The target is a branched-chain amino acid aminotransferase from Bacillaceae, possibly just one domain of it. Its binding site is a mostly helical surface, with aromatic and aliphatic side chains bordered by charged ones. Every structure and binding effect described here came from computation, not measurement.

Target sequence: MERCEKETEELIKEETDDFLNQHITYLKKHKNEFIYLESKWFALIGVDAVSVEVDDVFGTYDVMLGLKLQKKYRSQIESYLDGSLKGESSYDLLFNGEDGLWDLNFTLNDHGDFDESQTMLTVYELIYDILFNLLQTVDES

Starting 80-residue minibinder: QSENYIEIMFFLKIQLKLLKEALEKGSPFANEKFVKKIRDIMEDIKKDVEKHGYPEEFIEDFKKQVKEIEETLDEIIKKQ

Computed backbone of the complex, before any changes:
Amino acid sequence: MERCEKETEELIKEETDDFLNQHITYLKKHKNEFIYLESKWFALIGVDAVSVEVDDVFGTYDVMLGLKLQKKYRSQIESYLDGSLKGESSYDLLFNGEDGLWDLNFTLNDHGDFDESQTMLTVYELIYDILFNLLQTVDES
Amino acid sequence: QSENYIEIMFFLKIQLKLLKEALEKGSPFANEKFVKKIRDIMEDIKKDVEKHGYPEEFIEDFKKQVKEIEETLDEIIKKQ
């Protein structure tokens, strides 16, 4: 888990045990920062460049990532997200023709299993669980 | 140390849960190609854990978790 500066995209620190046990509300107190998540397990399921930050305007926890799925799967991706996220404008989904990935941004607050009392590690688990089930469900279709 | 051992064990536990669910429902992820990719990741993790000399208590928990994942992978292959 890497802690980064929003404006410069510079690495502040590669974080370890003590940070992983902090509450996700750390990001509300440091809105100039974002968390970058990189793992062989995300690559396994076709997920790229996962980051988490707090929206400066709405104060929501936004998750941003790339999906390695063909363009034809738009409706299946949207169907999963519509079923999983319970808010107005809970996500933005755009196919990027330059890299052949979906750019997905979603609001973590709109997921029923999210709670601000959760640790960084628990939020990391929730994000992986959401994305694993997304990619598994779309591949089934 | 190259990887945080808390993250290692966290992902092994969630991966085991998700693999068991995939096995039960006959998920398209329950296939030989996906299993091979997981085995390759597991071998890399084993090497990293062995190299860094973690406390014996952690090694015992790690080996137990690895065994459960490998048994689940074997069950996926048998059902193919």

In the starting model, the binder's first helix lay along target Leu20, Leu121, Glu125 and Tyr128. Its second helix covered target Lys40, Trp41 and Leu44, and the loop between them reached Phe132 and Gln136. Each round edited the parent sequence, meaning the best design up to that point.

Round 1 made p.Ile38Leu in the second helix, where binder Ile38 rested on target Trp41 and Leu44. The predicted effect on binding was neutral, so the parent sequence stayed. Leucine touched the same two residues, and this hydrophobic spot apparently accepted either isomer.

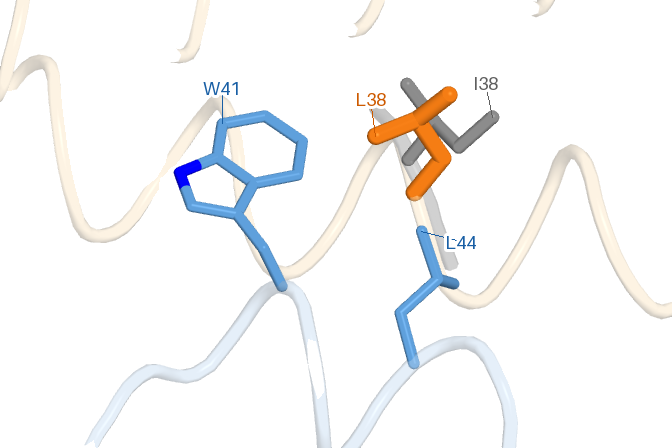
The p.Ile38Leu edit beside target Trp41 and Leu44, with the old side chain gray, the new one orange and target residues blue. The close-ups each come from a single predicted structure, whose polar contacts are dashed; the text follows the consensus of the predictions, so the two can differ.

Round 2 combined p.Glu7Asp and p.Leu18Ala in the first helix. Binder Glu7 had lain against target Leu20, and Leu18 against Tyr128 and Phe132. Modelled binding dropped sharply, and the pair was discarded. Asp7 made no steady contact, Ala18 still reached both rings, and binder Phe11 lost target Tyr124 and Tyr128. Shorter side chains may have loosened the helix's fit, but neither edit could be blamed alone.

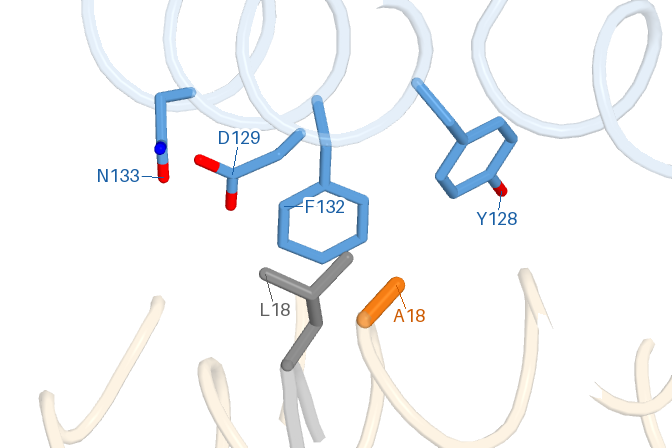
The p.Leu18Ala edit with target Tyr128, Asp129, Phe132 and Asn133.

Round 3 paired p.Glu3Asp with p.Tyr5Pro, at the lead-in to the first helix and at its start. Neither old residue touched the target steadily. The variant showed better predicted binding and became the parent sequence. The new residues made no steady contact either, though binder Gln15 gained packing on target Tyr128. Aspartate and proline often suit the beginning of a helix, so the benefit may have been structural, with each edit's share unknown.

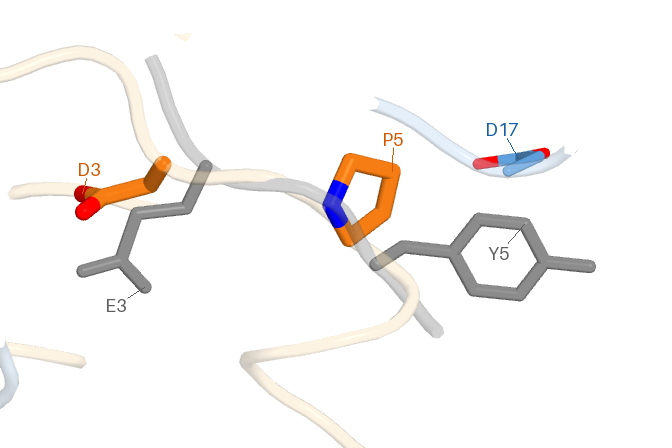
The p.Glu3Asp and p.Tyr5Pro edits with target Asp17.

Round 4 made p.Gln15Tyr. Binder Gln15, midway along the first helix, touched target Trp41 and Tyr128 and hydrogen-bonded to the latter. Predicted affinity was higher than that of the parent sequence, and the edit was carried forward. Tyr15 preserved those interactions and added target Leu44 and Phe132. Its ring probably filled the space among these hydrophobic residues better, while still offering a hydrogen-bonding group.

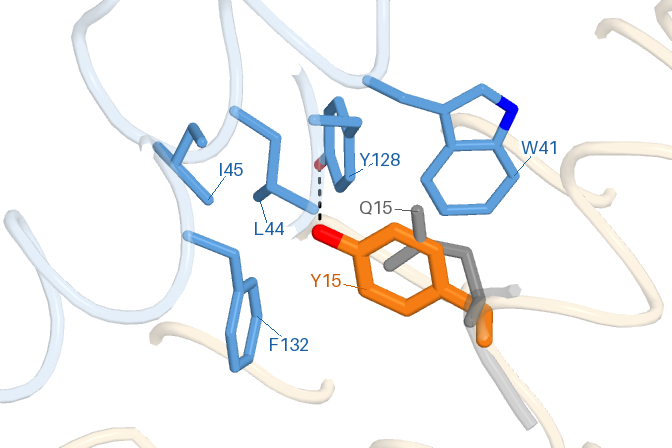
The p.Gln15Tyr edit among target Trp41, Leu44, Ile45, Tyr128 and Phe132.

Round 5 tried p.Phe34Tyr in the second helix, where the binder's ring sat against target Leu44 and Ile45. The variant came out as likely a much looser binder and was dropped. Tyr34 retained only Leu44, and binder Tyr15 lost its hydrogen bond to target Tyr128. The extra hydroxyl may have been hard to accommodate in these nonpolar surroundings.

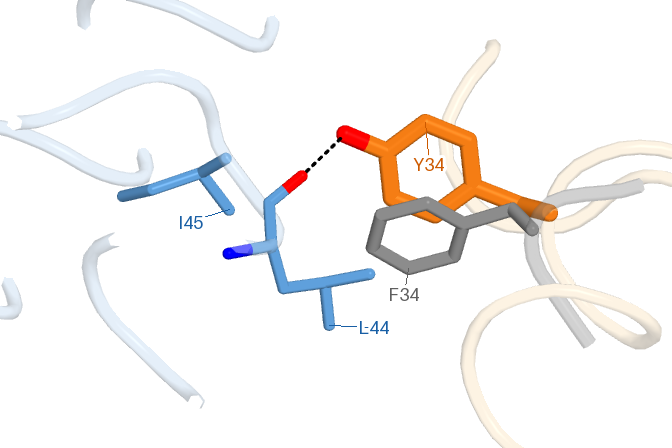
The p.Phe34Tyr edit next to target Leu44 and Ile45.

Round 6 introduced p.Phe29Leu in the connecting loop. Binder Phe29 spanned target Ile45, Phe132, Leu135, Gln136 and Asp139. The edited binder was expected to bind less avidly than the parent sequence, which remained in place. Leu29 reached only Phe132 and Gln136, suggesting that a smaller hydrophobic side chain could not cover this broad patch.

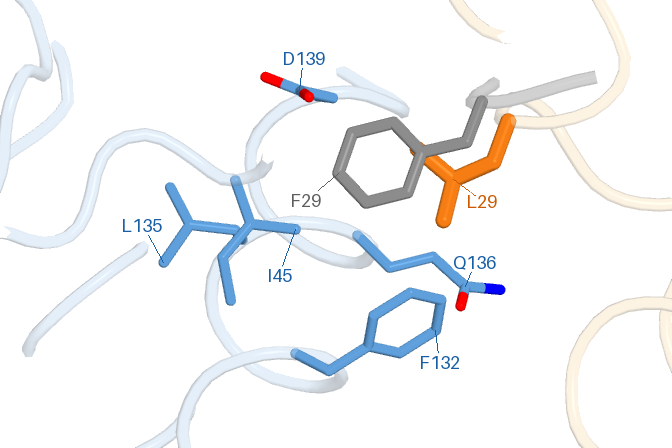
The p.Phe29Leu edit with target Ile45, Phe132, Leu135, Gln136 and Asp139.

Round 7 made p.Leu18Trp, at a binder position then resting on target Phe132. The computed effect was a reduction in binding, and the edit was not kept. Trp18 still touched Phe132 and even hydrogen-bonded to target Gln136. The contacts did not explain the loss, although the bulky ring may have fitted awkwardly.

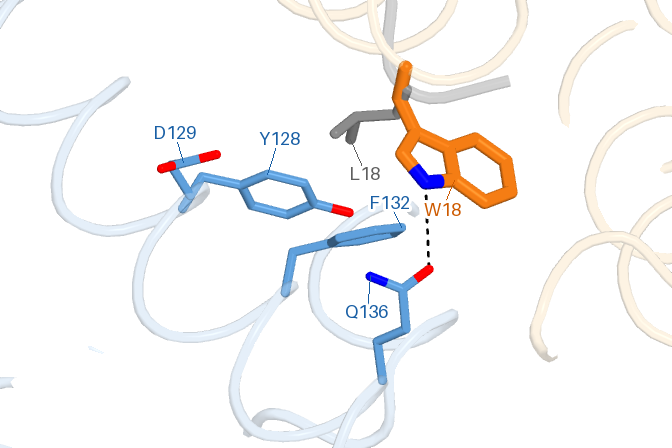
The p.Leu18Trp edit with target Tyr128, Asp129, Phe132 and Gln136.

Round 8 tried p.Glu7Phe. In the parent sequence, binder Glu7 now formed a hydrogen bond to the backbone of target Met1. Binding fell steeply in the model, so the edit was rejected. Phe7 lay against target Met1, Leu20 and Leu37, while binder Phe11 traded target Tyr124 for Phe42. The added hydrophobic contact apparently could not make up for the missing hydrogen bond and altered packing.

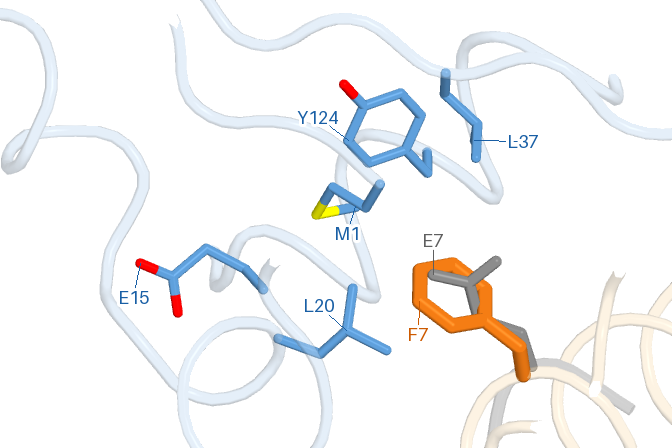
The p.Glu7Phe edit with target Met1, Glu15, Leu20, Leu37 and Tyr124.

Round 9 made p.Phe29Lys, replacing the binder loop ring that stretched from target Ile45 across Phe132 and Leu135. This variant showed far poorer predicted binding and was set aside. Lys29 found no steady partner, the binder shifted on the target, and binder Ser27 lost its hydrogen bond to target Gln136. Taken with the leucine result, this suggested that the ring anchored the loop, a job ill suited to a flexible, charged side chain.

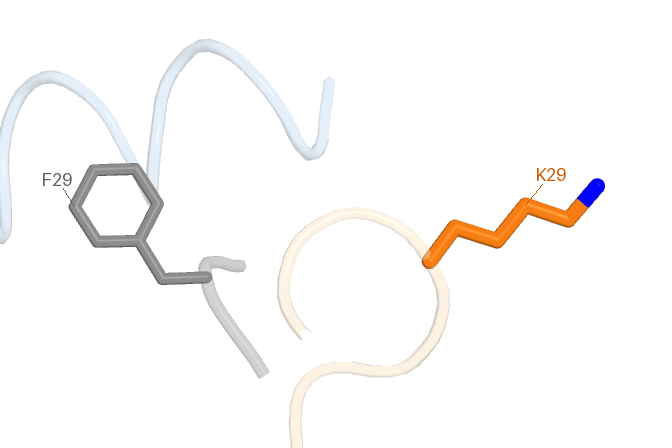
The p.Phe29Lys edit, with the old binder laid onto the new pose and no target residue near enough to draw.

Round 10 tested p.Ile45Met in the second helix, where the binder's isoleucine touched target Trp41. Computed affinity was about the same, and the parent sequence was retained. Met45 also touched Trp41, so either nonpolar chain seemed adequate. Elsewhere, binder Phe11 exchanged target Tyr124 for Leu37 and Phe42 at no apparent net cost.

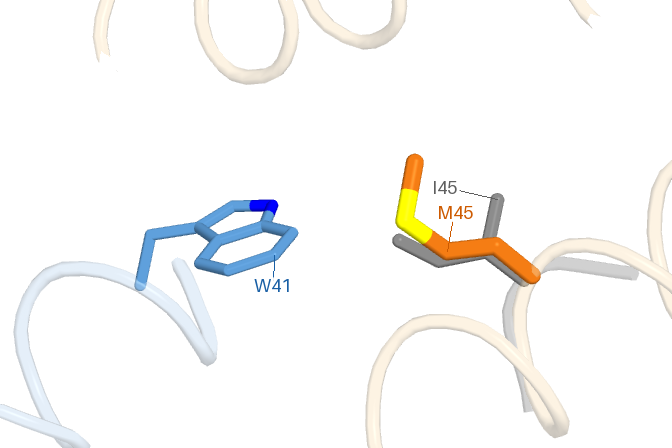
The p.Ile45Met edit in the binder beside target Trp41.

Round 11 made p.Phe11Met in the first helix. Binder Phe11 sat among target Ser39, Trp41, Tyr124 and Tyr128. The model put the variant down as a looser binder than the parent sequence, and it went no further. Met11 kept the aromatic neighbors but lost Ser39. A flat, rigid ring probably fitted this aromatic cluster better than a flexible chain did.

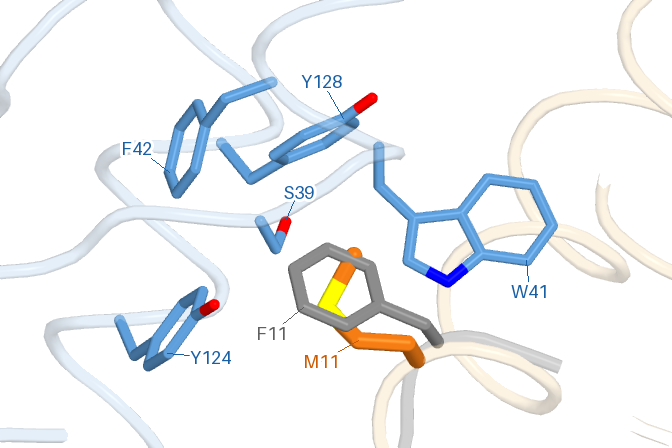
The p.Phe11Met edit with target Ser39, Trp41, Phe42, Tyr124 and Tyr128.

Round 12 tried p.Leu18Met, again changing the binder leucine that lay on target Phe132. The variant was expected to bind much less avidly and was discarded. Met18 still touched Phe132, but the binder moved, Tyr15 lost target Leu44, and binder Glu21 came close to the like-charged target Asp129. Since tryptophan had also fared worse, leucine's particular shape may have helped seat the helix.

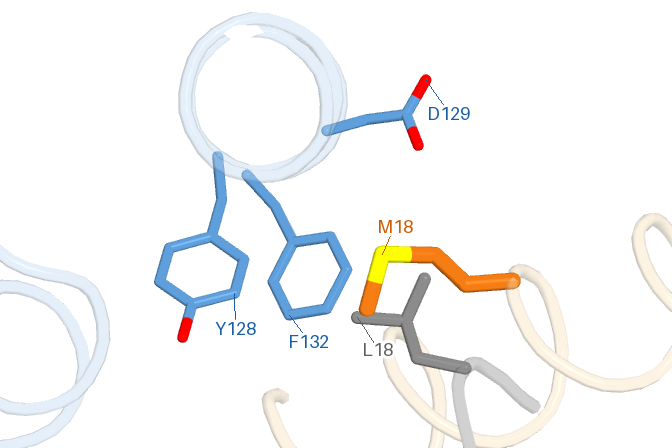
The p.Leu18Met edit with target Tyr128, Asp129 and Phe132.

Round 13 introduced p.Ile6Arg near the start of the first helix, where binder Ile6 touched target Asp17 and Leu20. The predicted effect was a large reduction in binding, so the parent sequence stood. Arg6 formed a salt bridge with Asp17 but gave up Leu20, and the hydrogen bonds from binder Glu7 and Ser27 disappeared. An exposed ion pair was probably a poor exchange for hydrophobic packing.

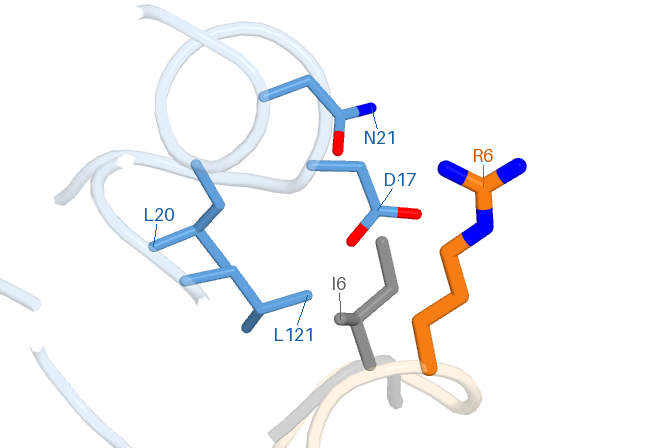
The p.Ile6Arg edit with target Asp17, Leu20, Asn21 and Leu121.

Round 14 made p.Glu7Lys, reversing the charge of the binder residue bonded to the backbone of target Met1. Binding dropped, according to the model, and the edit was left out. Lys7 instead touched target Leu37 and hydrogen-bonded to the backbone of Glu38, while binder Phe11 again swapped Tyr124 for Phe42. The substitute bond may have softened the loss relative to phenylalanine.

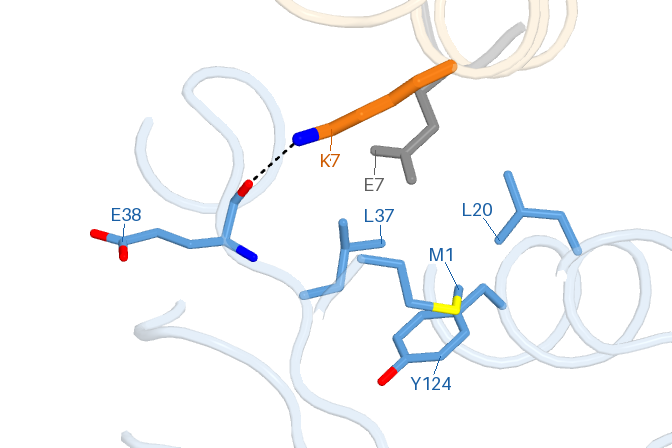
The p.Glu7Lys edit with target Met1, Leu20, Leu37, Glu38 and Tyr124.

Round 15 tested p.Glu7Pro on the same binder glutamate, the partner of target Met1. The variant showed far poorer computed binding and was not adopted. Pro7 had no steady target contact, and binder Phe11 once more left Tyr124. Proline could not supply glutamate's hydrogen bond, and it may also have strained the helix.

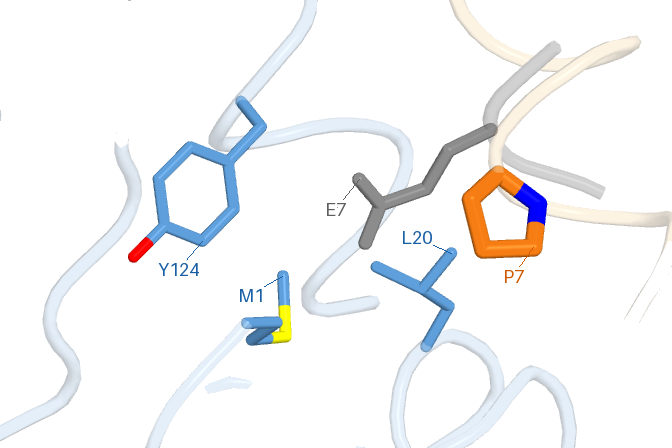
The p.Glu7Pro edit with target Met1, Leu20 and Tyr124.

Round 16 made p.Ala30Val in the connecting loop, where binder Ala30 had no steady contact with the target. Predicted affinity was higher, and this became the parent sequence. Val30 only grazed target Phe132 and Gln136, but binder Phe34 gained contact with Phe132. Valine may have filled a small gap or steadied the loop, though such light contact left the reason uncertain.

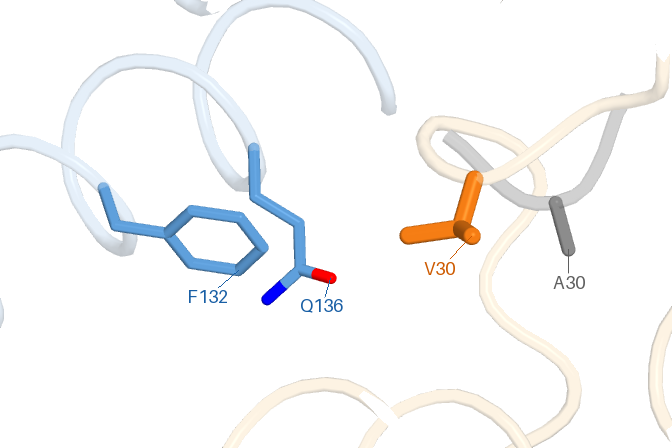
The p.Ala30Val edit near target Phe132 and Gln136.

Round 17 combined p.Phe10Met with p.Ile38Leu. Binder Phe10 lay on target Leu121, Tyr124 and Glu125, and Ile38 on Trp41. The variant was modelled as on par with the parent sequence, so neither edit was kept. Met10 held the same partners and Leu38 added target Leu44. Binder Lys13 gained a salt bridge to target Glu125, while Phe34 lost Phe132. Both positions seemed to tolerate a nonpolar substitute, although opposing effects could have cancelled.

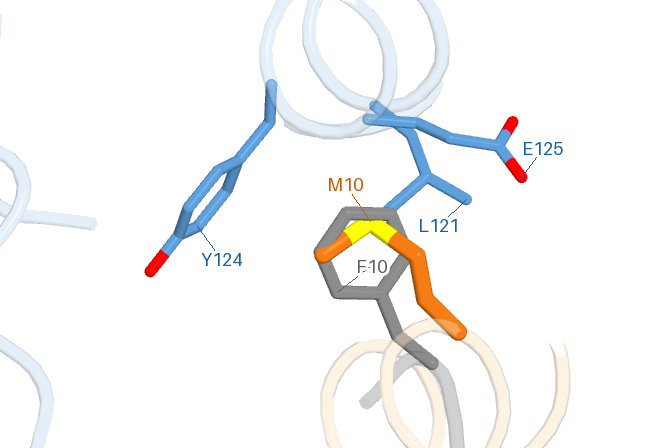
The p.Phe10Met edit with target Leu121, Tyr124 and Glu125.

Round 18 paired p.Phe10Lys with p.Lys25Leu. Binder Phe10 covered target Leu121, Tyr124 and Glu125, whereas Lys25, at the far end of the first helix, only brushed Gln136 and Glu140. The variant was expected to bind far less avidly and was rejected. It could not be placed on the target with confidence, so no new contacts could be read. Putting a charge into the packed position 10 was a plausible cause, but the edits were not tested separately.

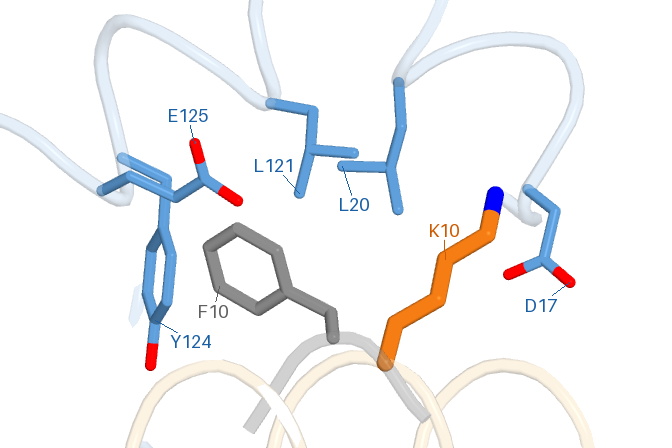
The p.Phe10Lys edit with target Asp17, Leu20, Leu121, Tyr124 and Glu125.

The best design overall came from round 16 and carried p.Glu3Asp, p.Tyr5Pro, p.Gln15Tyr and p.Ala30Val. Its interface was modelled with confidence, and its predicted binding was far better than that of the starting design.

Final sequence: QSDNPIEIMFFLKIYLKLLKEALEKGSPFVNEKFVKKIRDIMEDIKKDVEKHGYPEEFIEDFKKQVKEIEETLDEIIKKQ

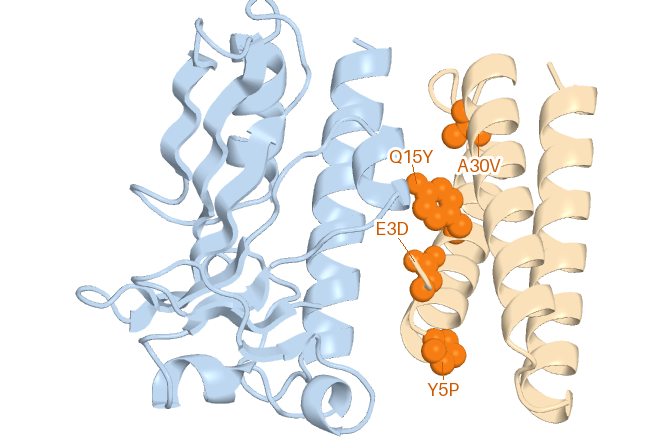
The whole final complex, with the target pale blue, the binder pale orange and side chains that differ from the start shown as orange spheres.

For this target, the predictions favored a binder that covered the hydrophobic surface around Trp41, Leu44, Tyr128 and Phe132 with well-fitted rings. On the binder, that meant Phe11 in the aromatic cluster, Tyr15 bridging that surface and hydrogen-bonding to target Tyr128, Phe29 anchoring the loop, and Phe34 against target Leu44 and Ile45. Around those, they favored Ile6 on target Leu20, Glu7 bonded to the Met1 backbone, leucine at 18 and valine at 30, with Asp3 and Pro5 together at the start of the first helix. Binder positions 38 and 45 accepted similar nonpolar side chains, as position 10 appeared to.

The predictions argued against shrinking or replacing the rings at binder positions 11 and 29, adding a hydroxyl at 34, swapping out Glu7 or Leu18, and placing a positive charge at 6, 29 or possibly 10. A new salt bridge or hydrogen bond was no assurance of better predicted binding, particularly when it cost an existing interaction.